# Tuning a nanobody against a prophage damage-inducible protein

The target is a prophage damage-inducible protein, or possibly one domain of it.

Target sequence: MKVELTIDRTKKLPDGAVPALEKELLKRLNNQYENCSLIIRRAGSDGLSVFGGDKDDKKQIEKDPSGNLGKR

Starting nanobody, numbered sequentially along the chain: QVQLQESGGGLVQPGGSLRLSCAASGSTSGIVFDGWYRQAPGKQRELVAAIIGDDNTGYADSVKGRFTISRDNAKNTVYLQMNSLKPEDTAVYYCTAYDIFTLSDYWGQGTQVTVSS

A model of the two together, with the target as the first chain:
């Protein structure tokens, strides 16, 4: 399963923020799913996309991200 | 939705200290980035400090060694300890949180910090 997060490039982030976010979000994903990869990019808008995995996993993440990504 | 409330600002003499607090309420489980920004009159808003996850912190060069960001997850509160304050630190300080579920920044209303004799 692959997750892509895009963060609007106009948002000011500290140096090293993208690698740190990757580490944190991948930790949260691996608590729920196996074999997850995560890509974070700076782009023209914010976005979240899920690729691979089964249809129920994709639907669950996109429908209720808090239940899947919200555990710290 | 996330609501943020700053507190702890005020007037302090140069060399003094203040501790700002940012209490988060609402649906906070999606927050992945917490930060403090400041804006002085006539200037652009600038990042002061940020914390990602448990222990990844970053600071603006102008505050390194003087300011410390921390988070208490049990209280959903982020702190900014400001030591050795200078008149240049005078600004409105805003806390922010980035929520991965809403893909949005949330901002507090700001707290004034004034460093003057």
């Amino acid at each position: 399963m692959k997750v892509e997060l895009t963060i609007d490039r106009t948002k000011k982030l500290p140096d090293g923020a993208v690698p740190a976010l990757e580490k944190e979000l991948l930790k949260r994903l691996n608590n729920q799913y196996e074999n997850c990869s995560l890509i974070i990019r700076r782009a023209g808008s914010d976005g979240l996309s899920v690729f691979g995995g089964d249809k129920d996993d994709k639907k669950q993440i996109e429908k209720d991200p808090s239940g899947n990504l919200g555990k710290r | 939705q996330v609501q943020l409330q700053e507190s702890g600002g005020g007037l302090v003499q140069p060399g003094g200290s203040l501790r700002l607090s940012c209490a988060a309420s609402g649906s906070t489980s999606g927050i992945v980035f917490d930060g403090w920004y400041r804006q002085a009159p006539g200037k652009q808003r600038e990042l002061v400090a940020a914390i990602i996850g448990d222990d990844n912190t970053g600071y603006a060069d102008s505050v390194k060694g003087r300011f410390t960001i921390s988070r208490d997850n049990a209280k959903n509160t982020v702190y900014l300890q400001m030591n050795s304050l200078k008149p240049e630190d005078t600004a409105v300080y805003y806390c922010t949180a980035y929520d991965i579920f809403t893909l949005s920044d949330y901002w507090g209303q700001g707290t004034q910090v004034t460093v003057s004799s």

Every structure here is computed, and every verdict on binding is a prediction from the modeled interface, not a measurement.

1. The first design changes the binder's glycine 30 to tyrosine, isoleucine 31 to phenylalanine, phenylalanine 33 to tyrosine and tyrosine 98 to phenylalanine. On the target, Gly30 grazes Gly70, Ile31 makes a backbone hydrogen bond to Arg28, Phe33 rests on Leu13 and Pro14, and Tyr98 touches Lys11 and hydrogen-bonds to Asp46. The changes seem to do little for predicted binding. The pose is too uncertain to interpret, and the starting design remains the current lead.

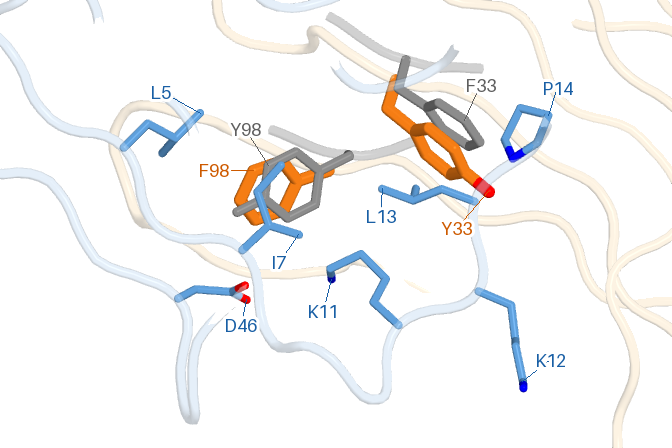
Phenylalanine 33 to tyrosine and tyrosine 98 to phenylalanine near the target's Lys11, Leu13, Pro14 and Asp46, with old side chains gray, new ones orange and target residues blue. Dashes in these pictures mark polar contacts in a single prediction; the discussion ignores those that don't recur across predictions.

2. Aspartate 34, in CDR1, becomes glutamate. The aspartate only brushes the target's Arg72. In the model, this leaves the binder about as sticky as before. The longer acid finds no lasting partner.

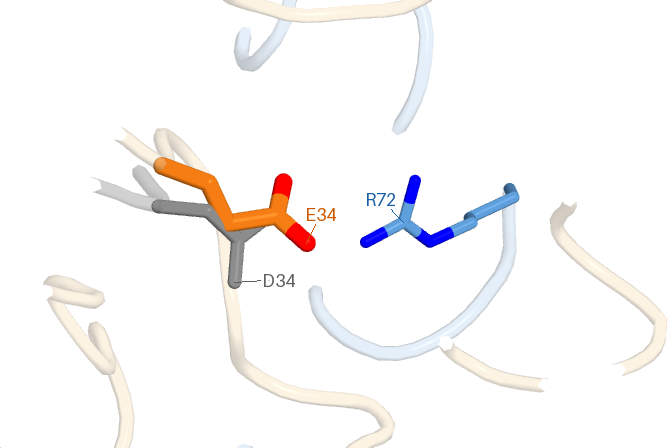
Aspartate 34 to glutamate, with the target's Arg72.

3. This design combines threonine 28 to isoleucine, valine 32 to isoleucine, glycine 53 to leucine and aspartate 54 to tyrosine. Thr28 and Gly53 skim the target's Arg72 and Glu24, respectively, while Val32 sits against its Leu21 and Leu25 and Asp54 forms a salt bridge with its Lys27. There is reason to expect weaker binding. No reliable pose emerges, and no single mutation can be blamed.

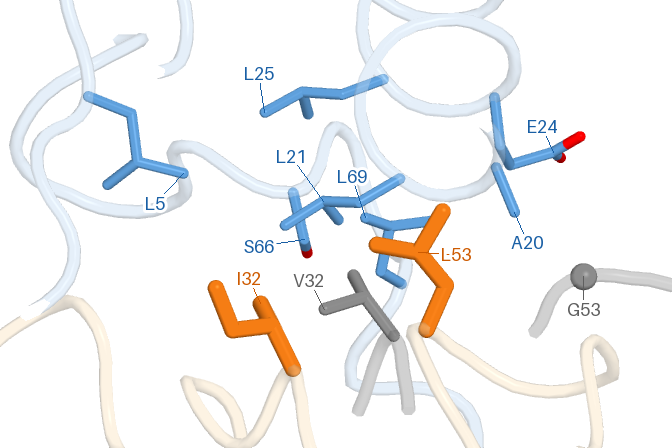
Valine 32 to isoleucine and glycine 53 to leucine, near the target's Leu21, Glu24 and Leu25.

4. Aspartate 105 to asparagine removes a CDR3 charge that pairs with the target's Lys11. Given this mutation, the binder is predicted to bind about as well. The salt bridge may be dispensable, though the pose is uncertain.

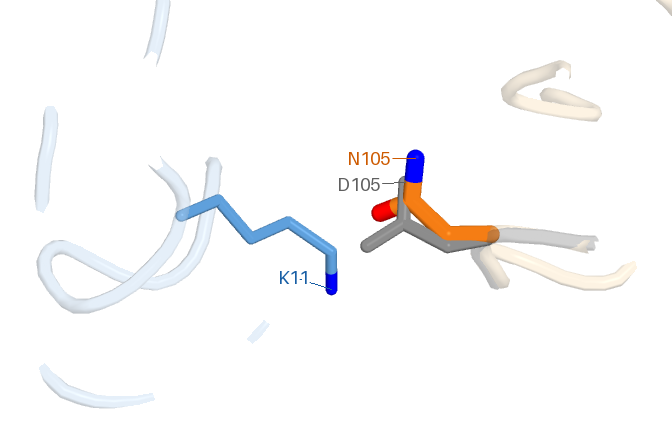
Aspartate 105 to asparagine, with the target's Lys11.

5. Aspartate 54 to glycine removes the CDR2 side chain that pairs with the target's Lys27. The change seems to leave predicted binding about level. Exposed salt bridges often add little because water competes for both charges, but the placement is too doubtful to confirm that here.

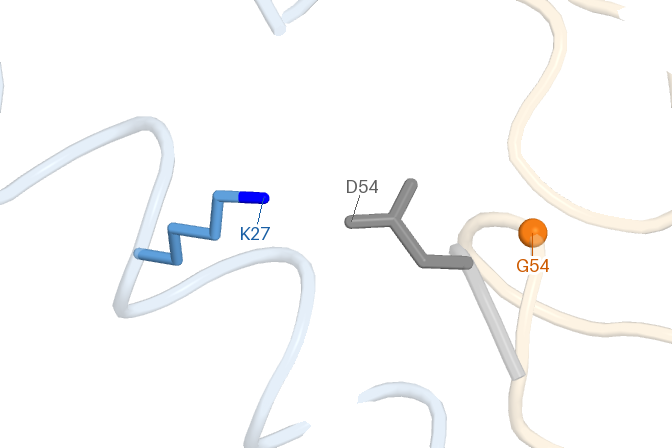
Aspartate 54 to glycine, with the target's Lys27.

6. Asparagine 56, which lies against the target's Ala20, becomes aspartate. The modeled binder is no more or less sticky. Asp56 keeps that contact and adds a salt bridge to the target's Lys23, perhaps gaining only enough to offset the water it sheds.

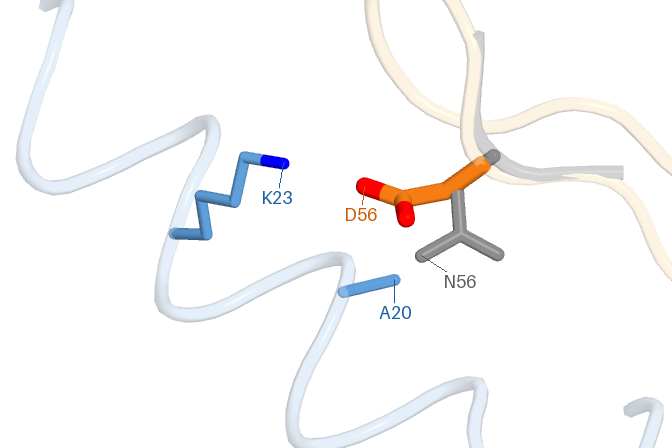
Asparagine 56 to aspartate, with the target's Ala20 and Lys23.

7. Glycine 53 to glutamate adds a side chain where CDR2 just reaches the target's Glu24. We can expect this to weaken binding. Without a dependable pose, crowding and repulsion between the acids are only guesses.

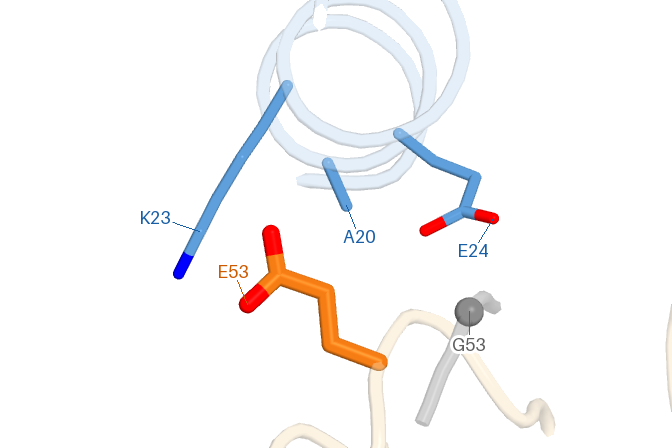
Glycine 53 to glutamate, laid onto the earlier pose beside the target's Ala20, Lys23 and Glu24.

8. Glycine 58, a CDR2 residue with no regular target partner, becomes phenylalanine. With this mutation, the binder is predicted to bind better. The ring covers the target's Pro14, Gly16, Ala17 and Ala20, where a loop enters a helix, although the binder's Ala50 loses its hold on Pro14. These small, largely nonpolar residues probably make a good bed for a flat ring. This design becomes the current lead.

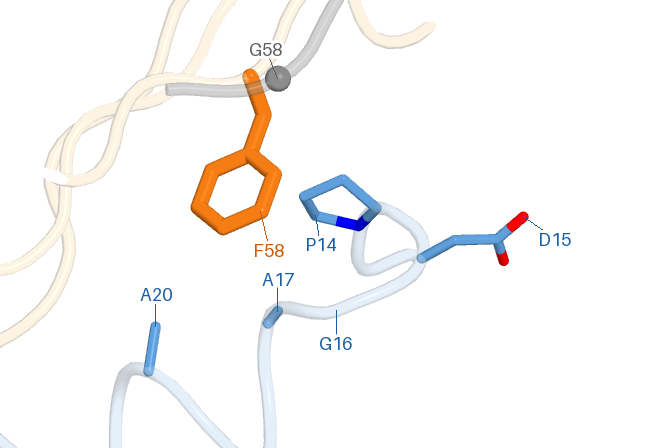
Glycine 58 to phenylalanine, with the target's Pro14, Gly16, Ala17 and Ala20.

9. Next come serine 29 to phenylalanine, glycine 30 to tyrosine, alanine 50 to methionine and leucine 103 to serine. Ser29 makes a backbone hydrogen bond to the target's Arg28, Gly30 has no stable partner, Ala50 grazes the target's Pro14, and Leu103 meets its Asp46 and Gly47. The combination seems to hurt predicted binding. Phe29 keeps the bond, Tyr30 hydrogen-bonds to the target's Gln60 and Met50 reaches its Leu13 and Pro14, but Ser103 loses Gly47. The binder also shifts, giving up contacts from Ile31, Phe33 and Asp34, which may outweigh the gains.

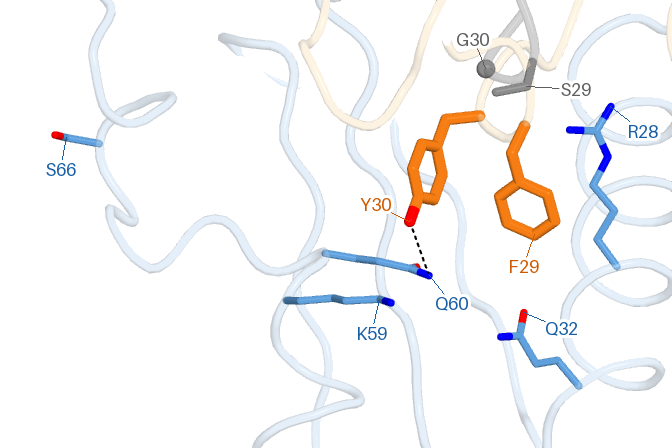
Serine 29 to phenylalanine and glycine 30 to tyrosine, near the target's Arg28, Gln60 and Ser66.

10. Tyrosine 98 becomes tryptophan. This CDR3 tyrosine touches the target's Lys11 and hydrogen-bonds to its Asp46. Computed stickiness stays about the same. Trp98 keeps Lys11 and reaches the target's strand residues Leu5 and Ile7, but the hydrogen bond goes and the binder's Asp105 ends up near the like-charged Asp46. The gains and losses plausibly cancel, and the lead keeps its tyrosine.

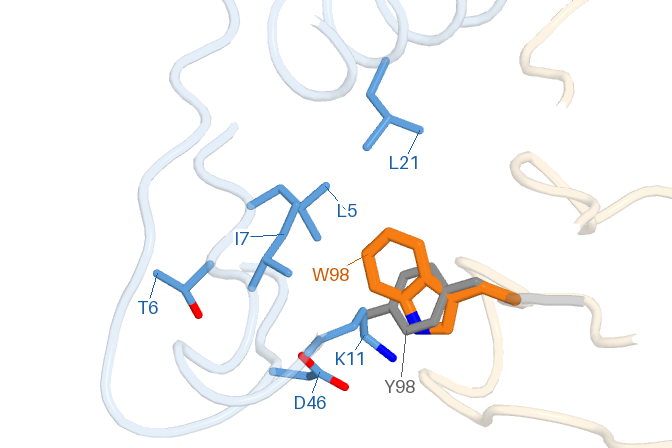
Tyrosine 98 to tryptophan, with the target's Leu5, Ile7, Lys11 and Asp46.

11. This design makes phenylalanine 33 to leucine, aspartate 54 to leucine, phenylalanine 58 to valine and aspartate 105 to glycine. The rings flank the target's Pro14, and the acids pair with its Lys27 and Lys11. There is reason to expect much weaker binding. The pose is unresolved, so losing the ring at 58 is only one suspect.

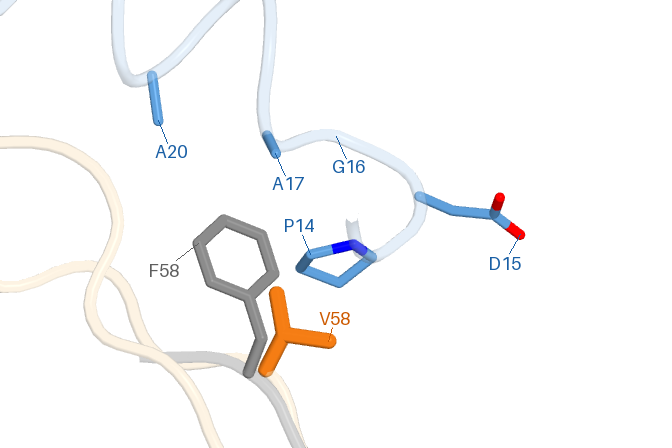
Phenylalanine 58 to valine, laid onto the earlier pose beside the target's Pro14, Gly16, Ala17 and Ala20.

12. Here the mutations are threonine 28 to glutamine, aspartate 34 to glutamate, isoleucine 52 to phenylalanine and tyrosine 98 to histidine. Thr28 brushes the target's Arg72, with which Asp34 now forms a salt bridge. Ile52 nestles against the target's Ala17, Ala20 and Leu21, and Tyr98 meets its Lys11 and Asp46. So altered, the binder is expected to bind far worse. A ring at 52 might crowd the helix, but no trustworthy pose is available to check.

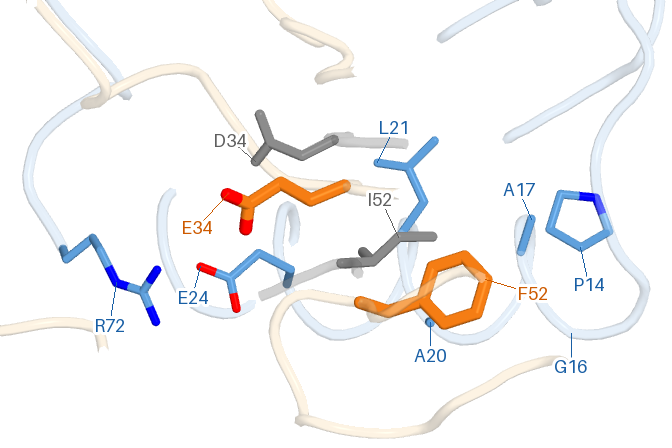
Isoleucine 52 to phenylalanine and aspartate 34 to glutamate, with the target's Ala17, Ala20, Leu21 and Arg72.

13. Glycine 53 to histidine puts a ring at the glancing contact with the target's Glu24. The change seems to hurt predicted binding badly. The pose is again uncertain, but since glutamate also fared poorly, limited room or a need for glycine's flexibility fits better than charge alone.

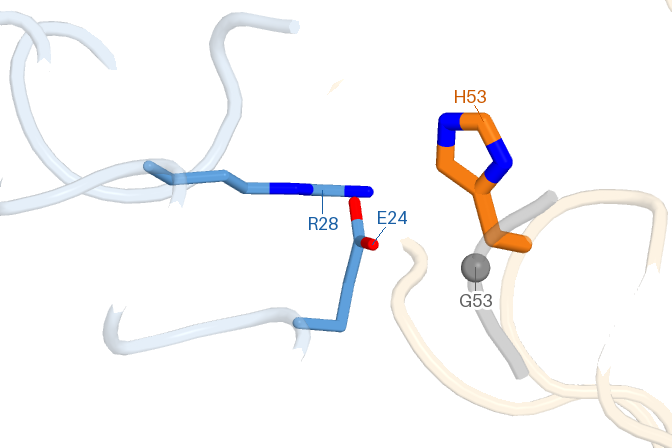
Glycine 53 to histidine, with the target's Glu24 and Arg28.

14. Phenylalanine 33, the CDR1 ring against the target's Leu13 and Pro14, becomes isoleucine. In the model, this makes the binder stickier. Ile33 touches the target's Leu21 instead. The binder's Ser29 gains a hydrogen bond to the backbone of the target's Ser66 and its Asn73 settles against the target's Arg72, while its Tyr37 loses a bond to the target's Lys12. The smaller, branched side chain may let CDR1 seat better. This is now the current lead.

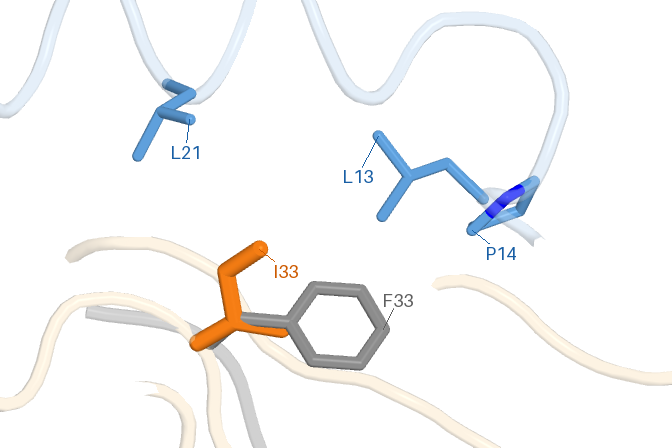
Phenylalanine 33 to isoleucine, with the target's Leu13, Pro14 and Leu21.

15. Aspartate 34 to glutamate returns, in a lead where the aspartate pairs with the target's Arg72. Binding is expected to be neither stronger nor weaker. Glu34 preserves the salt bridge while the binder's Asn73 loses its close fit against Arg72, so the extra length apparently offers nothing.

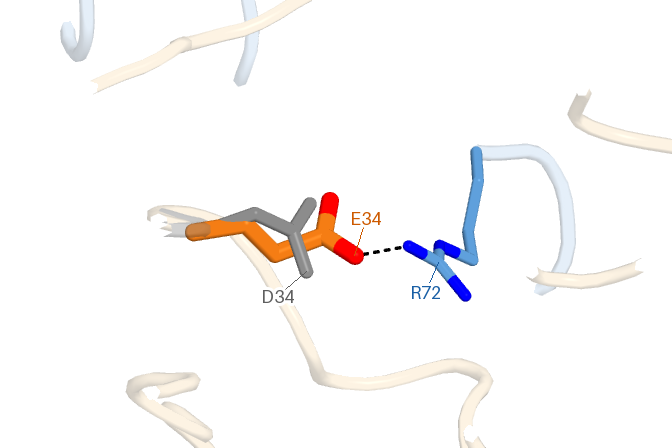
Aspartate 34 to glutamate, beside the target's Arg72.

16. This design joins serine 29 to aspartate, isoleucine 33 to phenylalanine, aspartate 54 to glycine and phenylalanine 58 to leucine. On the target, Ser29 hydrogen-bonds with Arg28, Pro65 and Ser66, Ile33 touches Leu21, Asp54 pairs with Lys27, and Phe58 covers the Pro14 patch. With these mutations, the binder is predicted to bind much worse. The model offers no firm pose, but replacing both side chains that helped earlier is a plausible cause.

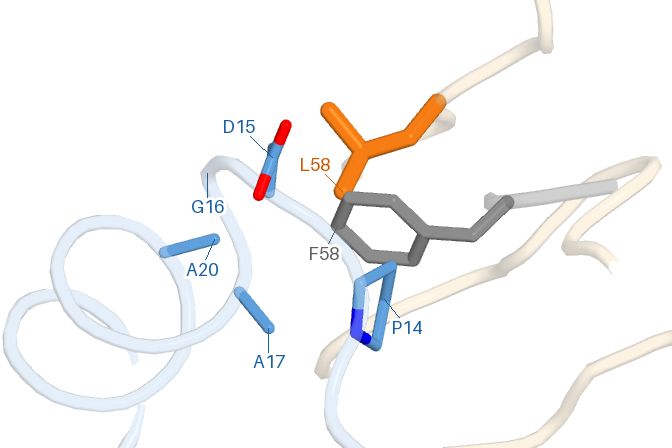
Phenylalanine 58 to leucine, with the target's Pro14, Gly16, Ala17 and Ala20.

17. Asparagine 56, beside the target's Ala20, becomes isoleucine. The change seems to hurt predicted binding. Ile56 still touches Ala20, so the contacts do not explain the drop. Since aspartate was tolerated, this site may prefer a polar residue.

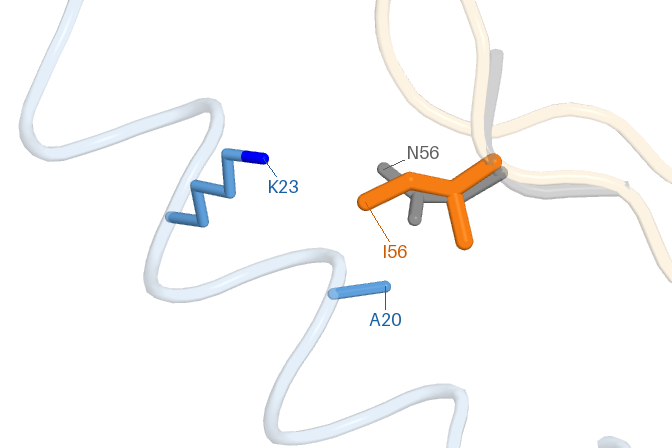
Asparagine 56 to isoleucine, with the target's Ala20 and Lys23.

18. Aspartate 34 to glutamate and tyrosine 98 to tryptophan join isoleucine 100 to tryptophan and phenylalanine 101 to leucine. On the target, Asp34 pairs with Arg72, Tyr98 meets Lys11 and Asp46, Ile100 touches Leu5 and Leu69, and Phe101 touches Leu48, Pro65 and Leu69. Together they make the modeled binder stickier. Trp100 reaches the target's Leu25, Leu29, Leu48 and Leu69, Leu101 lies along its Pro65, Ser66 and Leu69, and Trp98 covers its Leu5, Ile7 and Lys11. The binder's Val32 gains contacts, while its Ile31, Glu34 and Asn73 let go of Arg72. The mutations at 34 and 98 were each neutral alone, so a better fit among the leucines is a reasonable guess, though neither 100 nor 101 is tested separately. All four pass into the current lead.

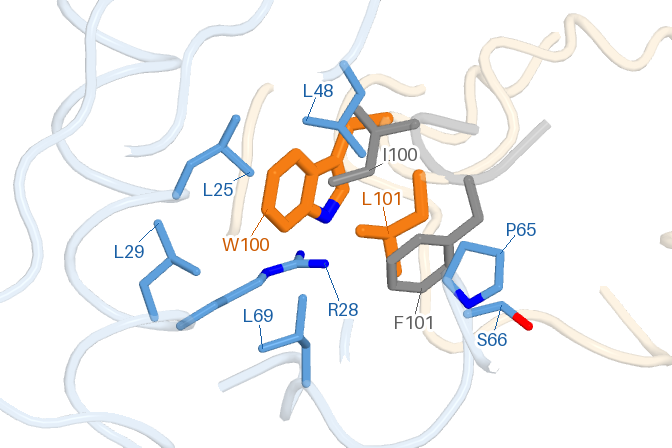
Isoleucine 100 to tryptophan and phenylalanine 101 to leucine, with the target's Leu25, Leu29, Leu48, Pro65 and Leu69.

19. Glycine 53 to arginine offers an opposite charge to the target's Glu24, which the glycine skims. There is reason to expect weaker binding. Arg53 reaches Glu24 but also nears the target's positive Arg28. The binder's Asp54 loses its salt bridge, and its Phe58 slips off the target's Ala20. With acid, ring and base all faring worse, this spot probably has little tolerance for a sizable side chain.

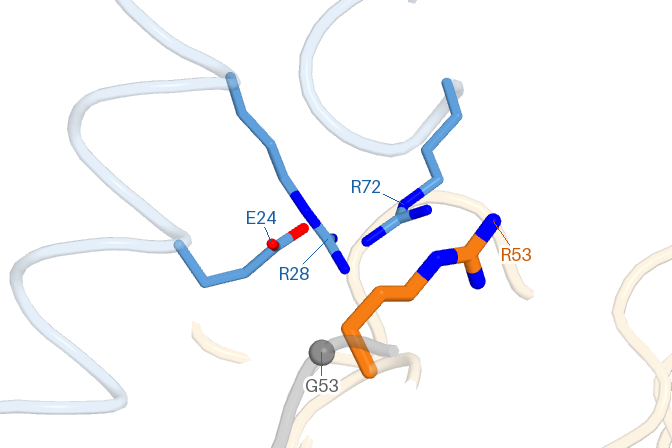
Glycine 53 to arginine, with the target's Glu24, Arg28 and Arg72.

The best overall is design 18, with a confidently modeled interface and far better predicted binding than the start. It carries Ile33, Glu34, Phe58, Trp98, Trp100 and Leu101.

Final sequence: QVQLQESGGGLVQPGGSLRLSCAASGSTSGIVIEGWYRQAPGKQRELVAAIIGDDNTFYADSVKGRFTISRDNAKNTVYLQMNSLKPEDTAVYYCTAWDWLTLSDYWGQGTQVTVSS

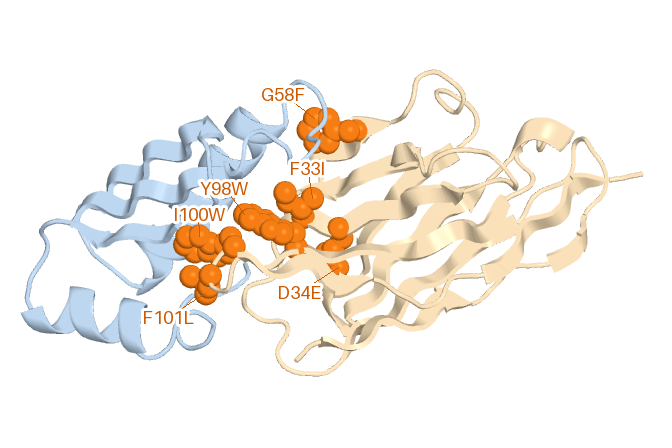
The final complex, with the target pale blue, the binder pale orange and side chains that differ from the start as orange spheres.

For this target, the predictions favor well-fitted nonpolar contacts. The clearest preferences are an aromatic ring at binder position 58, over the target's Pro14 to Ala20 patch, and isoleucine at 33, joining Val32 and Ile52 around the target's Leu21. In CDR3 they favor Trp98, Trp100 and Leu101 as a set, covering the target's Leu5, Ile7, Leu25, Leu29, Leu48 and Leu69. The binder's Ser29 and Ile31 add backbone hydrogen bonds to the target's Arg28.

Charge pairs appear to matter less, since adding one at binder position 56 or removing the acid at 54 or 105 changes little, though the removals come with uncertain poses. The predictions favor keeping glycine at 53 and a polar residue at 56, and avoiding added bulk that shifts the binder off its existing contacts.